A glutamate on a helical stretch of the target, a LysR family transcriptional regulator from Paenibacillus, offered its carboxylate to the starting nanobody's CDR2 loop. Beyond it lay a second glutamate, a small hydrophobic patch and a polar rim. All structures and binding effects described here were computed, and none was measured in an experiment.

Target sequence: MGDIRFGMNKAQIELIVRISEEGSFSKAGGKLNMTQPAVSRAVAAIETELNTVLILRNRKNKLVFTELGELILISFRNILSEFTKIEEFVAAKR

Starting nanobody: QVQLVETGGGLVQPGGSLRLSCTASGFTISKYIMTWYRQAPGKQRELVAVITSKSGLTNYTDSVRGRFTISRDNTKNMVYLQMNSLKPEDTAVYYCNVNRRSSWGQGTQVTVSS

The two are predicted to dock like this:
């Protein structure tokens, strides 16, 4: 079996995208009602599921996305955009 | 002095094509992730395309996938965005950026209108 299948949900994707917007685990956690340890565990779980590292800290201790993380981040934003379209279709009925 | 200068924008009809160029000076792009962003009037700046440094892998926001192609020429220290099948909603100022830095150049205006 050559396929890779991911067991991820919308909330996990939202977390990664929010971290990219806020620049910190603590701020992203605040926006999602999660403690920083819970955010850290959730990120680790996502990285395990994807079998890759998405987020590092640079020499100035700032969060940076890896090269693969930047590719995946665009895809995550696209997925969230599709969820928004579905919600809009349901709400509009037109 | 590190500079990114975007060129190639202009006025084009729907369905048309443009090729944007990004000339880097003061550093070599070869080891850096390069991105294109765009900002339409009254909207937030949005990611359009990314190209990695080592493998040259690319990704795109869905609204441009299949129509736009990001590429790089490390020997010329340039990044490109080929834009085909242009639509009015592609109207924006386009910016290139290195490793998603917070400092931005002037950008190049793309206007898609009949």
């Amino acid at each position: 079996m050559g396929d890779i299948r991911f067991g991820m949900n919308k909330a996990q994707i939202e977390l990664i995208v929010r971290i990219s917007e806020e620049g910190s685990f603590s701020k992203a956690g605040g926006k999602l009602n999660m403690t920083q340890p819970a955010v850290s565990r959730a990120v680790a779980a996502i990285e395990t599921e994807l079998n890759t590292v998405l987020i590092l800290r640079n020499r100035k201790n700032k969060l940076v996305f890896t090269e693969l993380g930047e590719l995946i981040l665009i895809s995550f934003r696209n997925i969230l955009s599709e969820f928004t379209k579905i919600e809009e279709f349901v709400a509009a009925k037109r | 002095q590190v500079q990114l200068v975007e060129t190639g924008g202009g006025l084009v009809q729907p369905g048309g094509s443009l090729r944007l160029s990004c000339t880097a000076s003061g550093f070599t792009i070869s080891k850096y992730i390069m991105t294109w962003y765009r900002q339409a009037p009254g909207k937030q700046r949005e990611l359009v395309a990314v190209i990695t440094s080592k493998s040259g892998l690319t990704n795109y926001t869905d609204s441009v996938r299949g129509r736009f192609t990001i590429s790089r020429d490390n020997t010329k220290n340039m990044v490109y965005l080929q834009m085909n099948s242009l639509k009015p909603e592609d109207t924006a100022v386009y910016y290139c950026n290195v490793n998603r830095r917070s400092s931005w150049g002037q950008g190049t205006q793309v206007t898609v209108s009949s």

Residues are numbered sequentially along each chain, without an antibody numbering scheme. That first glutamate, the target's E67, accepted hydrogen bonds from binder S53, while its neighbor E70 formed a salt bridge with binder R100. The target's L71 and I74 made up the hydrophobic patch, and S75 and N78 the rim. Each round tested substitutions on the current lead, initially the starting design.

The first round examined N59L in CDR2, and predicted binding was diminished. The binder's asparagine had hydrogen-bonded to the target's L71 backbone and to S75, while resting against L71 and I74. Leucine is similar in size but has no polar side-chain atoms, so the loss of those bonds was a likely cause. The variant could not be placed reliably on the target.

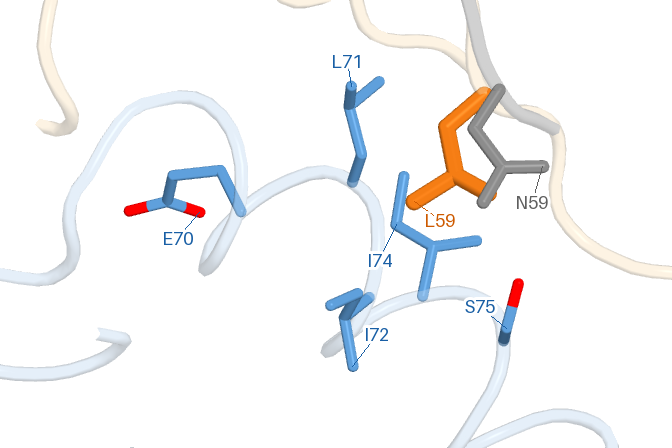
N59L overlaid on the earlier pose near target L71, I74 and S75, with the old side chain gray, the new one orange and target residues blue. In every panel, a dashed line is a polar contact in that particular model; the text goes by what most predictions agree on, which may be fewer bonds.

For the variant combining K54R and N59W in CDR2, the interface was predicted to bind worse. K54 had only grazed the target's E67, and arginine preserved its charge. Tryptophan was the more drastic change, putting a bulky ring where the small amide had met L71 and S75. It was the likelier culprit, but the two were not separated and no dependable pose emerged.

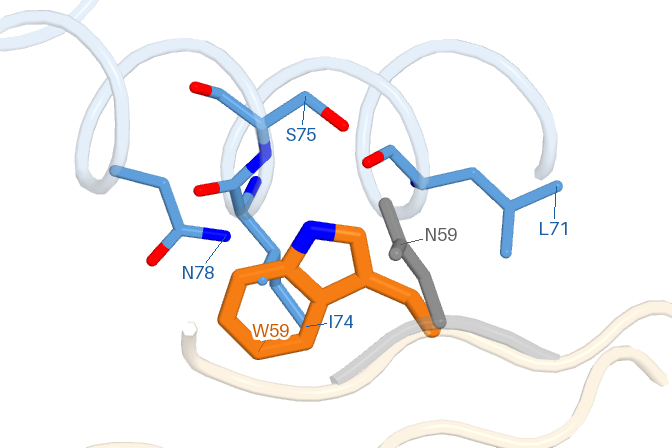
N59W overlaid on the earlier pose, with target L71, I74, S75 and N78.

T52L, also in CDR2, amounted to a downgrade in modelled binding. The threonine had nestled against the target's E67 and L71, and with leucine the binding arrangement became uncertain. A longer, wholly nonpolar side chain may have fitted poorly so close to a carboxylate.

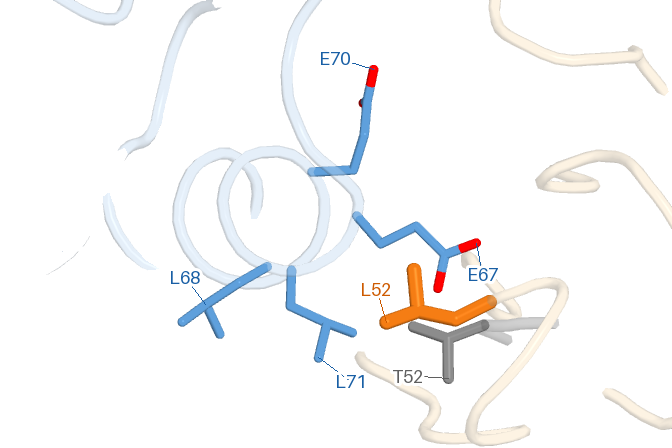
T52L beside target E67, L68, E70 and L71.

N59D was expected to leave the binder holding the target less tightly, and it yielded no trustworthy pose. Aspartate keeps the shape of asparagine but cannot donate a hydrogen bond, as a backbone carbonyl such as that of the target's L71 would require. It also brought negative charge to an acidic surface. Shape alone apparently did not suffice here.

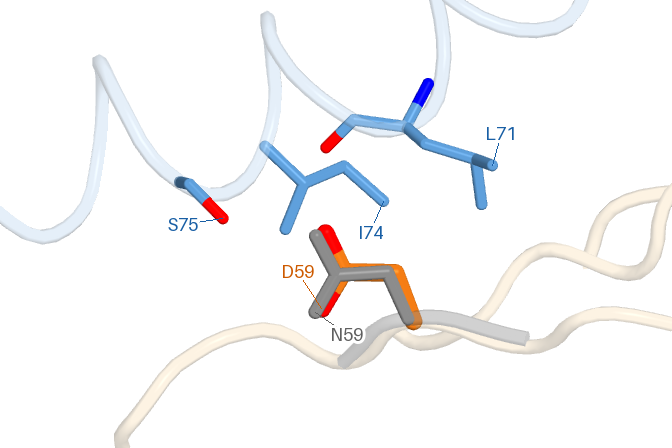
N59D overlaid on the earlier pose, with target L71, I74 and S75.

When introduced together, I33N in CDR1 and R100T in CDR3 had little effect on predicted binding. Asparagine lay against the target's E67 and E70, as isoleucine had. Threonine gave up the salt bridge to E70 and merely brushed target V64, while binder N99 moved into contact with E70. That contact may have offset the loss. The current lead was retained.

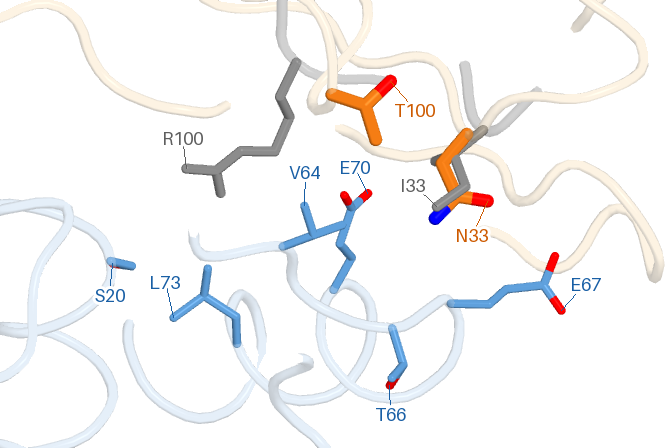
I33N and R100T with target V64, E67, E70 and nearby residues.

I33W was likewise neutral in the prediction and was not kept. Tryptophan touched the same target glutamates, E67 and E70, while binder R100 now lay near the target's similarly charged R77. Position 33 evidently had room for a large ring, though filling it brought no net gain.

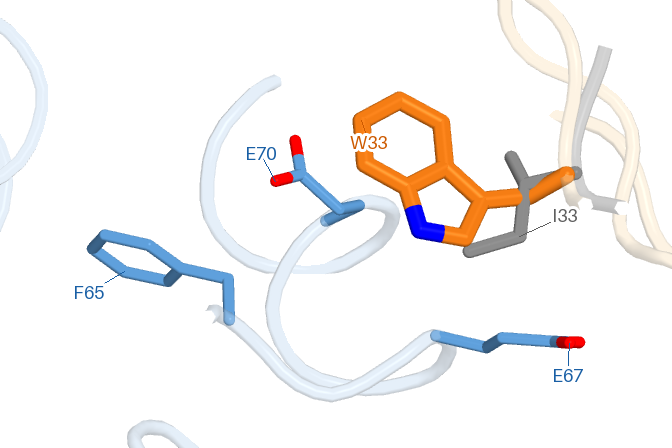
I33W beside target F65, E67 and E70.

The next round examined R100S alone, which weakened computed binding. Serine has neither the reach nor the charge with which arginine had engaged the target's E70, and the complex lost its well-defined pose. Yet threonine had been tolerated here alongside I33N, so the value of the salt bridge seemed to depend on its surroundings.

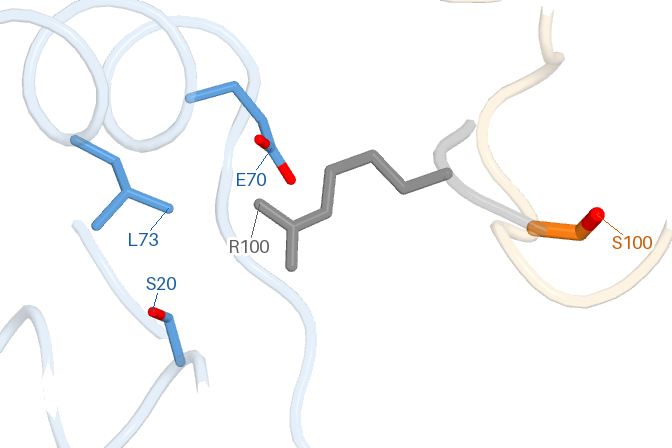
R100S overlaid on the earlier pose, with target S20, E70 and L73.

The variant carrying S55T in CDR2 and N99H in CDR3 was predicted to bind better. Neither original residue had made lasting contact with the target, and T55 still made none. H99, however, lay against the target's E70 and hydrogen-bonded to it, while binder T61 lost its bond to target N78. An imidazole can donate a hydrogen bond to a carboxylate, making histidine the plausible source of the gain, although it was not tested alone. The pair became part of the current lead.

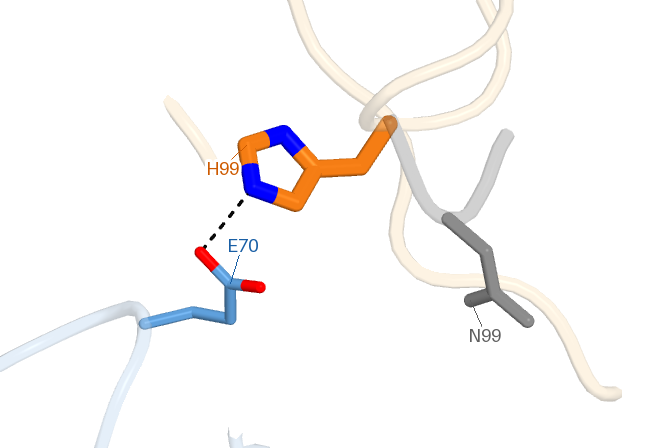
N99H beside target E70.

V50L in CDR2 counted as an upgrade to predicted binding. Valine and leucine both sat against the target's I74, so no new partner accounted for the difference. The longer side chain may simply have fitted that hydrophobic surface more snugly. L50 was carried forward.

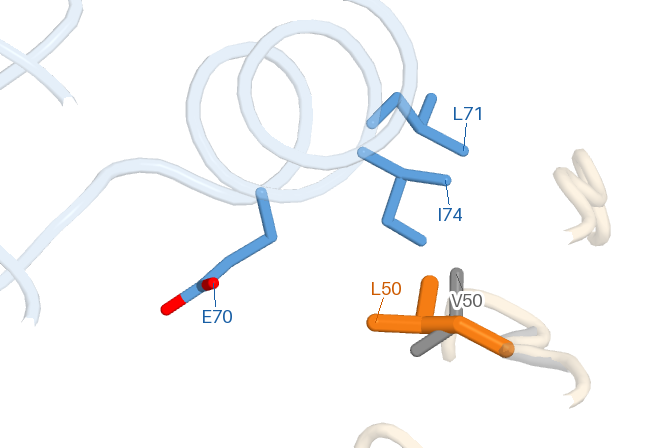
V50L with target E70, L71 and I74.

Together, L57I and N59Q in CDR2 were expected to loosen the binder's hold greatly, and no reliable pose was found. L57 had leaned on the target's L71, and isoleucine moved its branch point closer to the backbone. Glutamine retained the amide of N59 on a longer stem, possibly overshooting the L71 backbone and S75. Either change could have contributed.

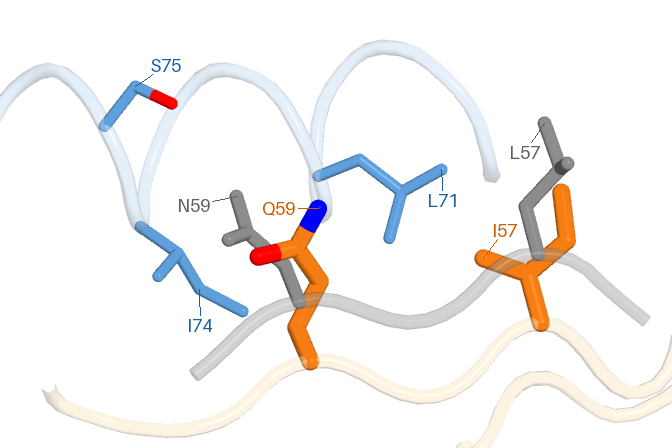
N59Q and L57I with target L71, I74 and S75.

When introduced into the current lead, N59L and R100H severely impaired modelled binding. Leucine again removed the polar group that had bonded to the target's L71 and S75. Histidine, shorter than arginine and usually uncharged, was a poor candidate to preserve the salt bridge with target E70. Without a credible pose, the damage could not be apportioned.

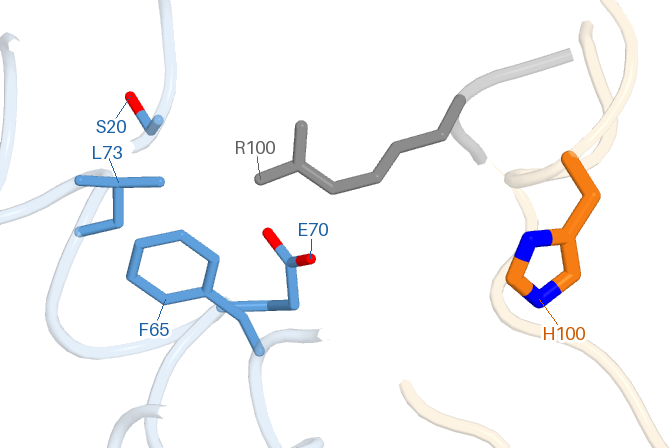
R100H overlaid on the earlier pose, with target S20, F65, E70 and L73.

The pairing of T52K and S53Y in CDR2 was predicted to be strongly unfavorable. T52 had fitted against the target's E67 and L71, and S53 had bonded to E67 through both backbone and side chain. Although lysine offered a complementary charge, both replacements were much larger and may have crowded the loop away from the glutamate. The variant's placement remained unresolved.

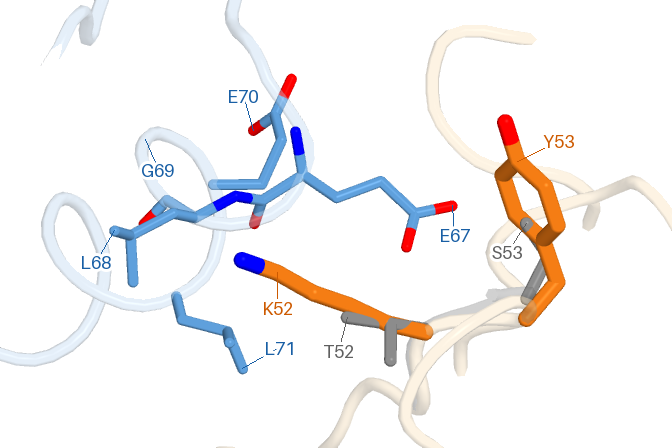
T52K and S53Y overlaid on the earlier pose, with target E67, E70, L71 and their neighbors.

Another round examined K54N with L57I, and predicted binding declined. In the current lead, K54 lay against the target's E67 and bonded to it through the backbone, whereas asparagine made no persistent contact. I57 still touched target L71. The lost contact and positive charge near E67 offered the readier explanation, but a cost from isoleucine could not be excluded.

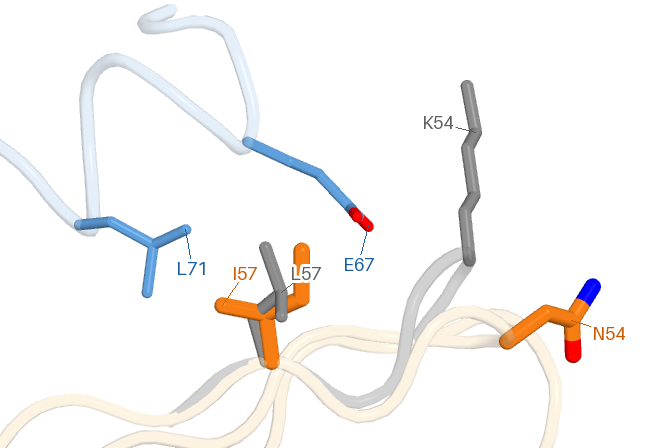
L57I and K54N with target E67 and L71.

For the I33T variant, the interface was computed to bind far worse. Isoleucine had covered the target's E67 and E70, while threonine only skimmed E67. Polarity alone was an unlikely cause, since asparagine had been tolerated with R100T in an earlier lead. Threonine more probably lacked the necessary reach.

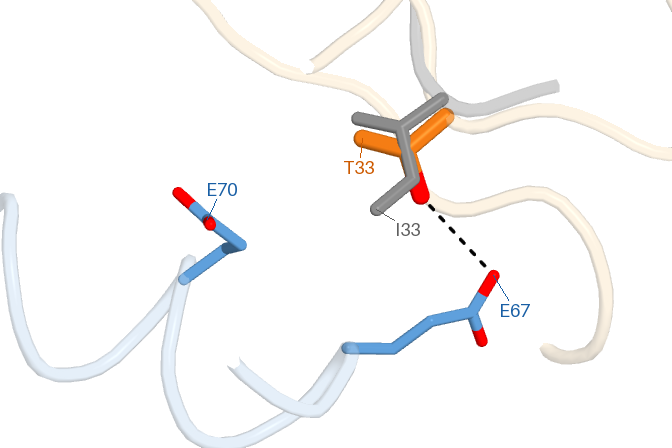
I33T beside target E67 and E70.

L50I came out as a neutral substitution for predicted binding. Leucine's firm contact with the target's I74 gave way to glancing contacts with E70, L71 and I74. Why this looser arrangement cost so little was unclear from the contacts. L50 remained in the current lead.

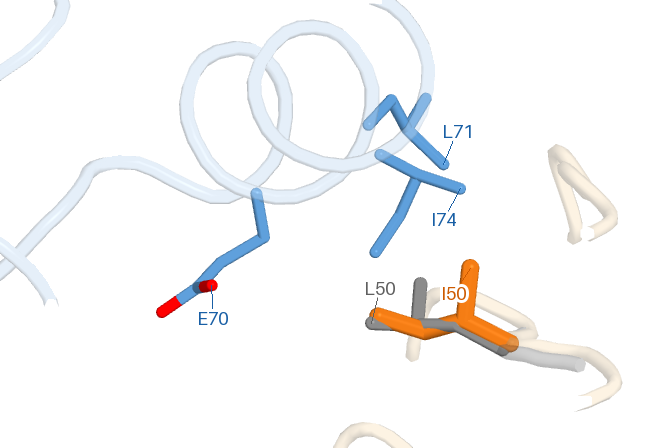
L50I with target E70, L71 and I74.

L57I combined with R100G was expected to leave the binder attached much less tightly, and no convincing pose resulted. Glycine removed the side chain that had paired with the target's E70 and may have made CDR3 more flexible. Because I57 had kept its contact with target L71 alongside K54N, glycine was the stronger suspect, though it was never isolated.

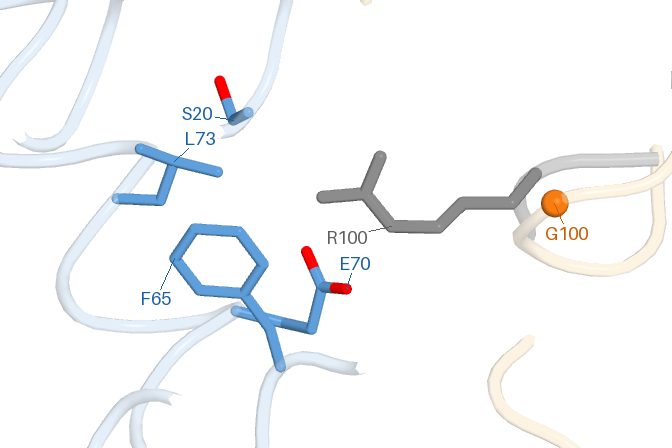
R100G overlaid on the earlier pose, with target S20, F65, E70 and L73.

When introduced alone, I33H improved predicted binding. Histidine kept isoleucine's contact with the target's E67 but not with E70. In CDR2, binder T55 gained hydrogen bonding to E67 as S53 gave it up. The benefit may therefore have come from a rearrangement around the glutamate, helped by a polar ring beside it. This variant became the current lead.

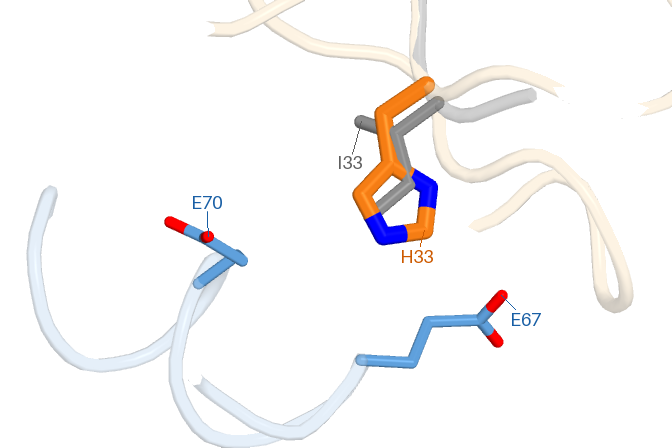
I33H beside target E67 and E70.

That design was the best overall. It carried I33H, V50L, S55T and N99H, had a confidently modelled interface, and was predicted to bind far better than the starting nanobody.

Final nanobody: QVQLVETGGGLVQPGGSLRLSCTASGFTISKYHMTWYRQAPGKQRELVALITSKTGLTNYTDSVRGRFTISRDNTKNMVYLQMNSLKPEDTAVYYCNVHRRSSWGQGTQVTVSS

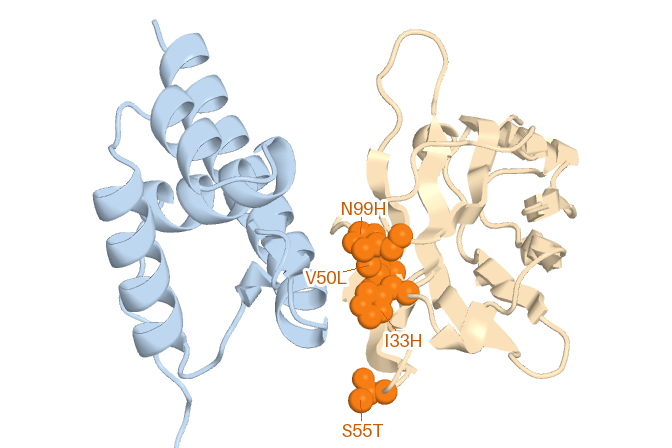
The final complex, with the target pale blue, the binder pale orange and side chains that differ from the start shown as orange spheres.

The predictions favored a binder that surrounded the target's glutamates with hydrogen-bond donors and positive charge. Target E67 was served by the backbone of K54, by T55 and by the compact T52, with histidine the preferred neighbor at position 33. Target E70 was met by H99 and R100. The hydrophobic patch suited aliphatic side chains, with binder L57 on L71, and L47 and leucine or isoleucine at position 50 on I74. Binder N59 supplied a short, neutral amide to the L71 backbone and S75, and every variant that replaced it fared worse. Framework residues Y60 and D62 bonded to target N78, although D62 lay near the like-charged E82 and neither position was varied.

The predictions argued against altering N59, adding bulk at position 52 (alone or together with 53) and shortening position 33 to threonine. Replacing R100 was usually costly, and variants carrying L57I always lost ground, though never with that substitution alone. Above all, the modelled interface favored side chains whose length and hydrogen-bonding ability both matched the target group they faced.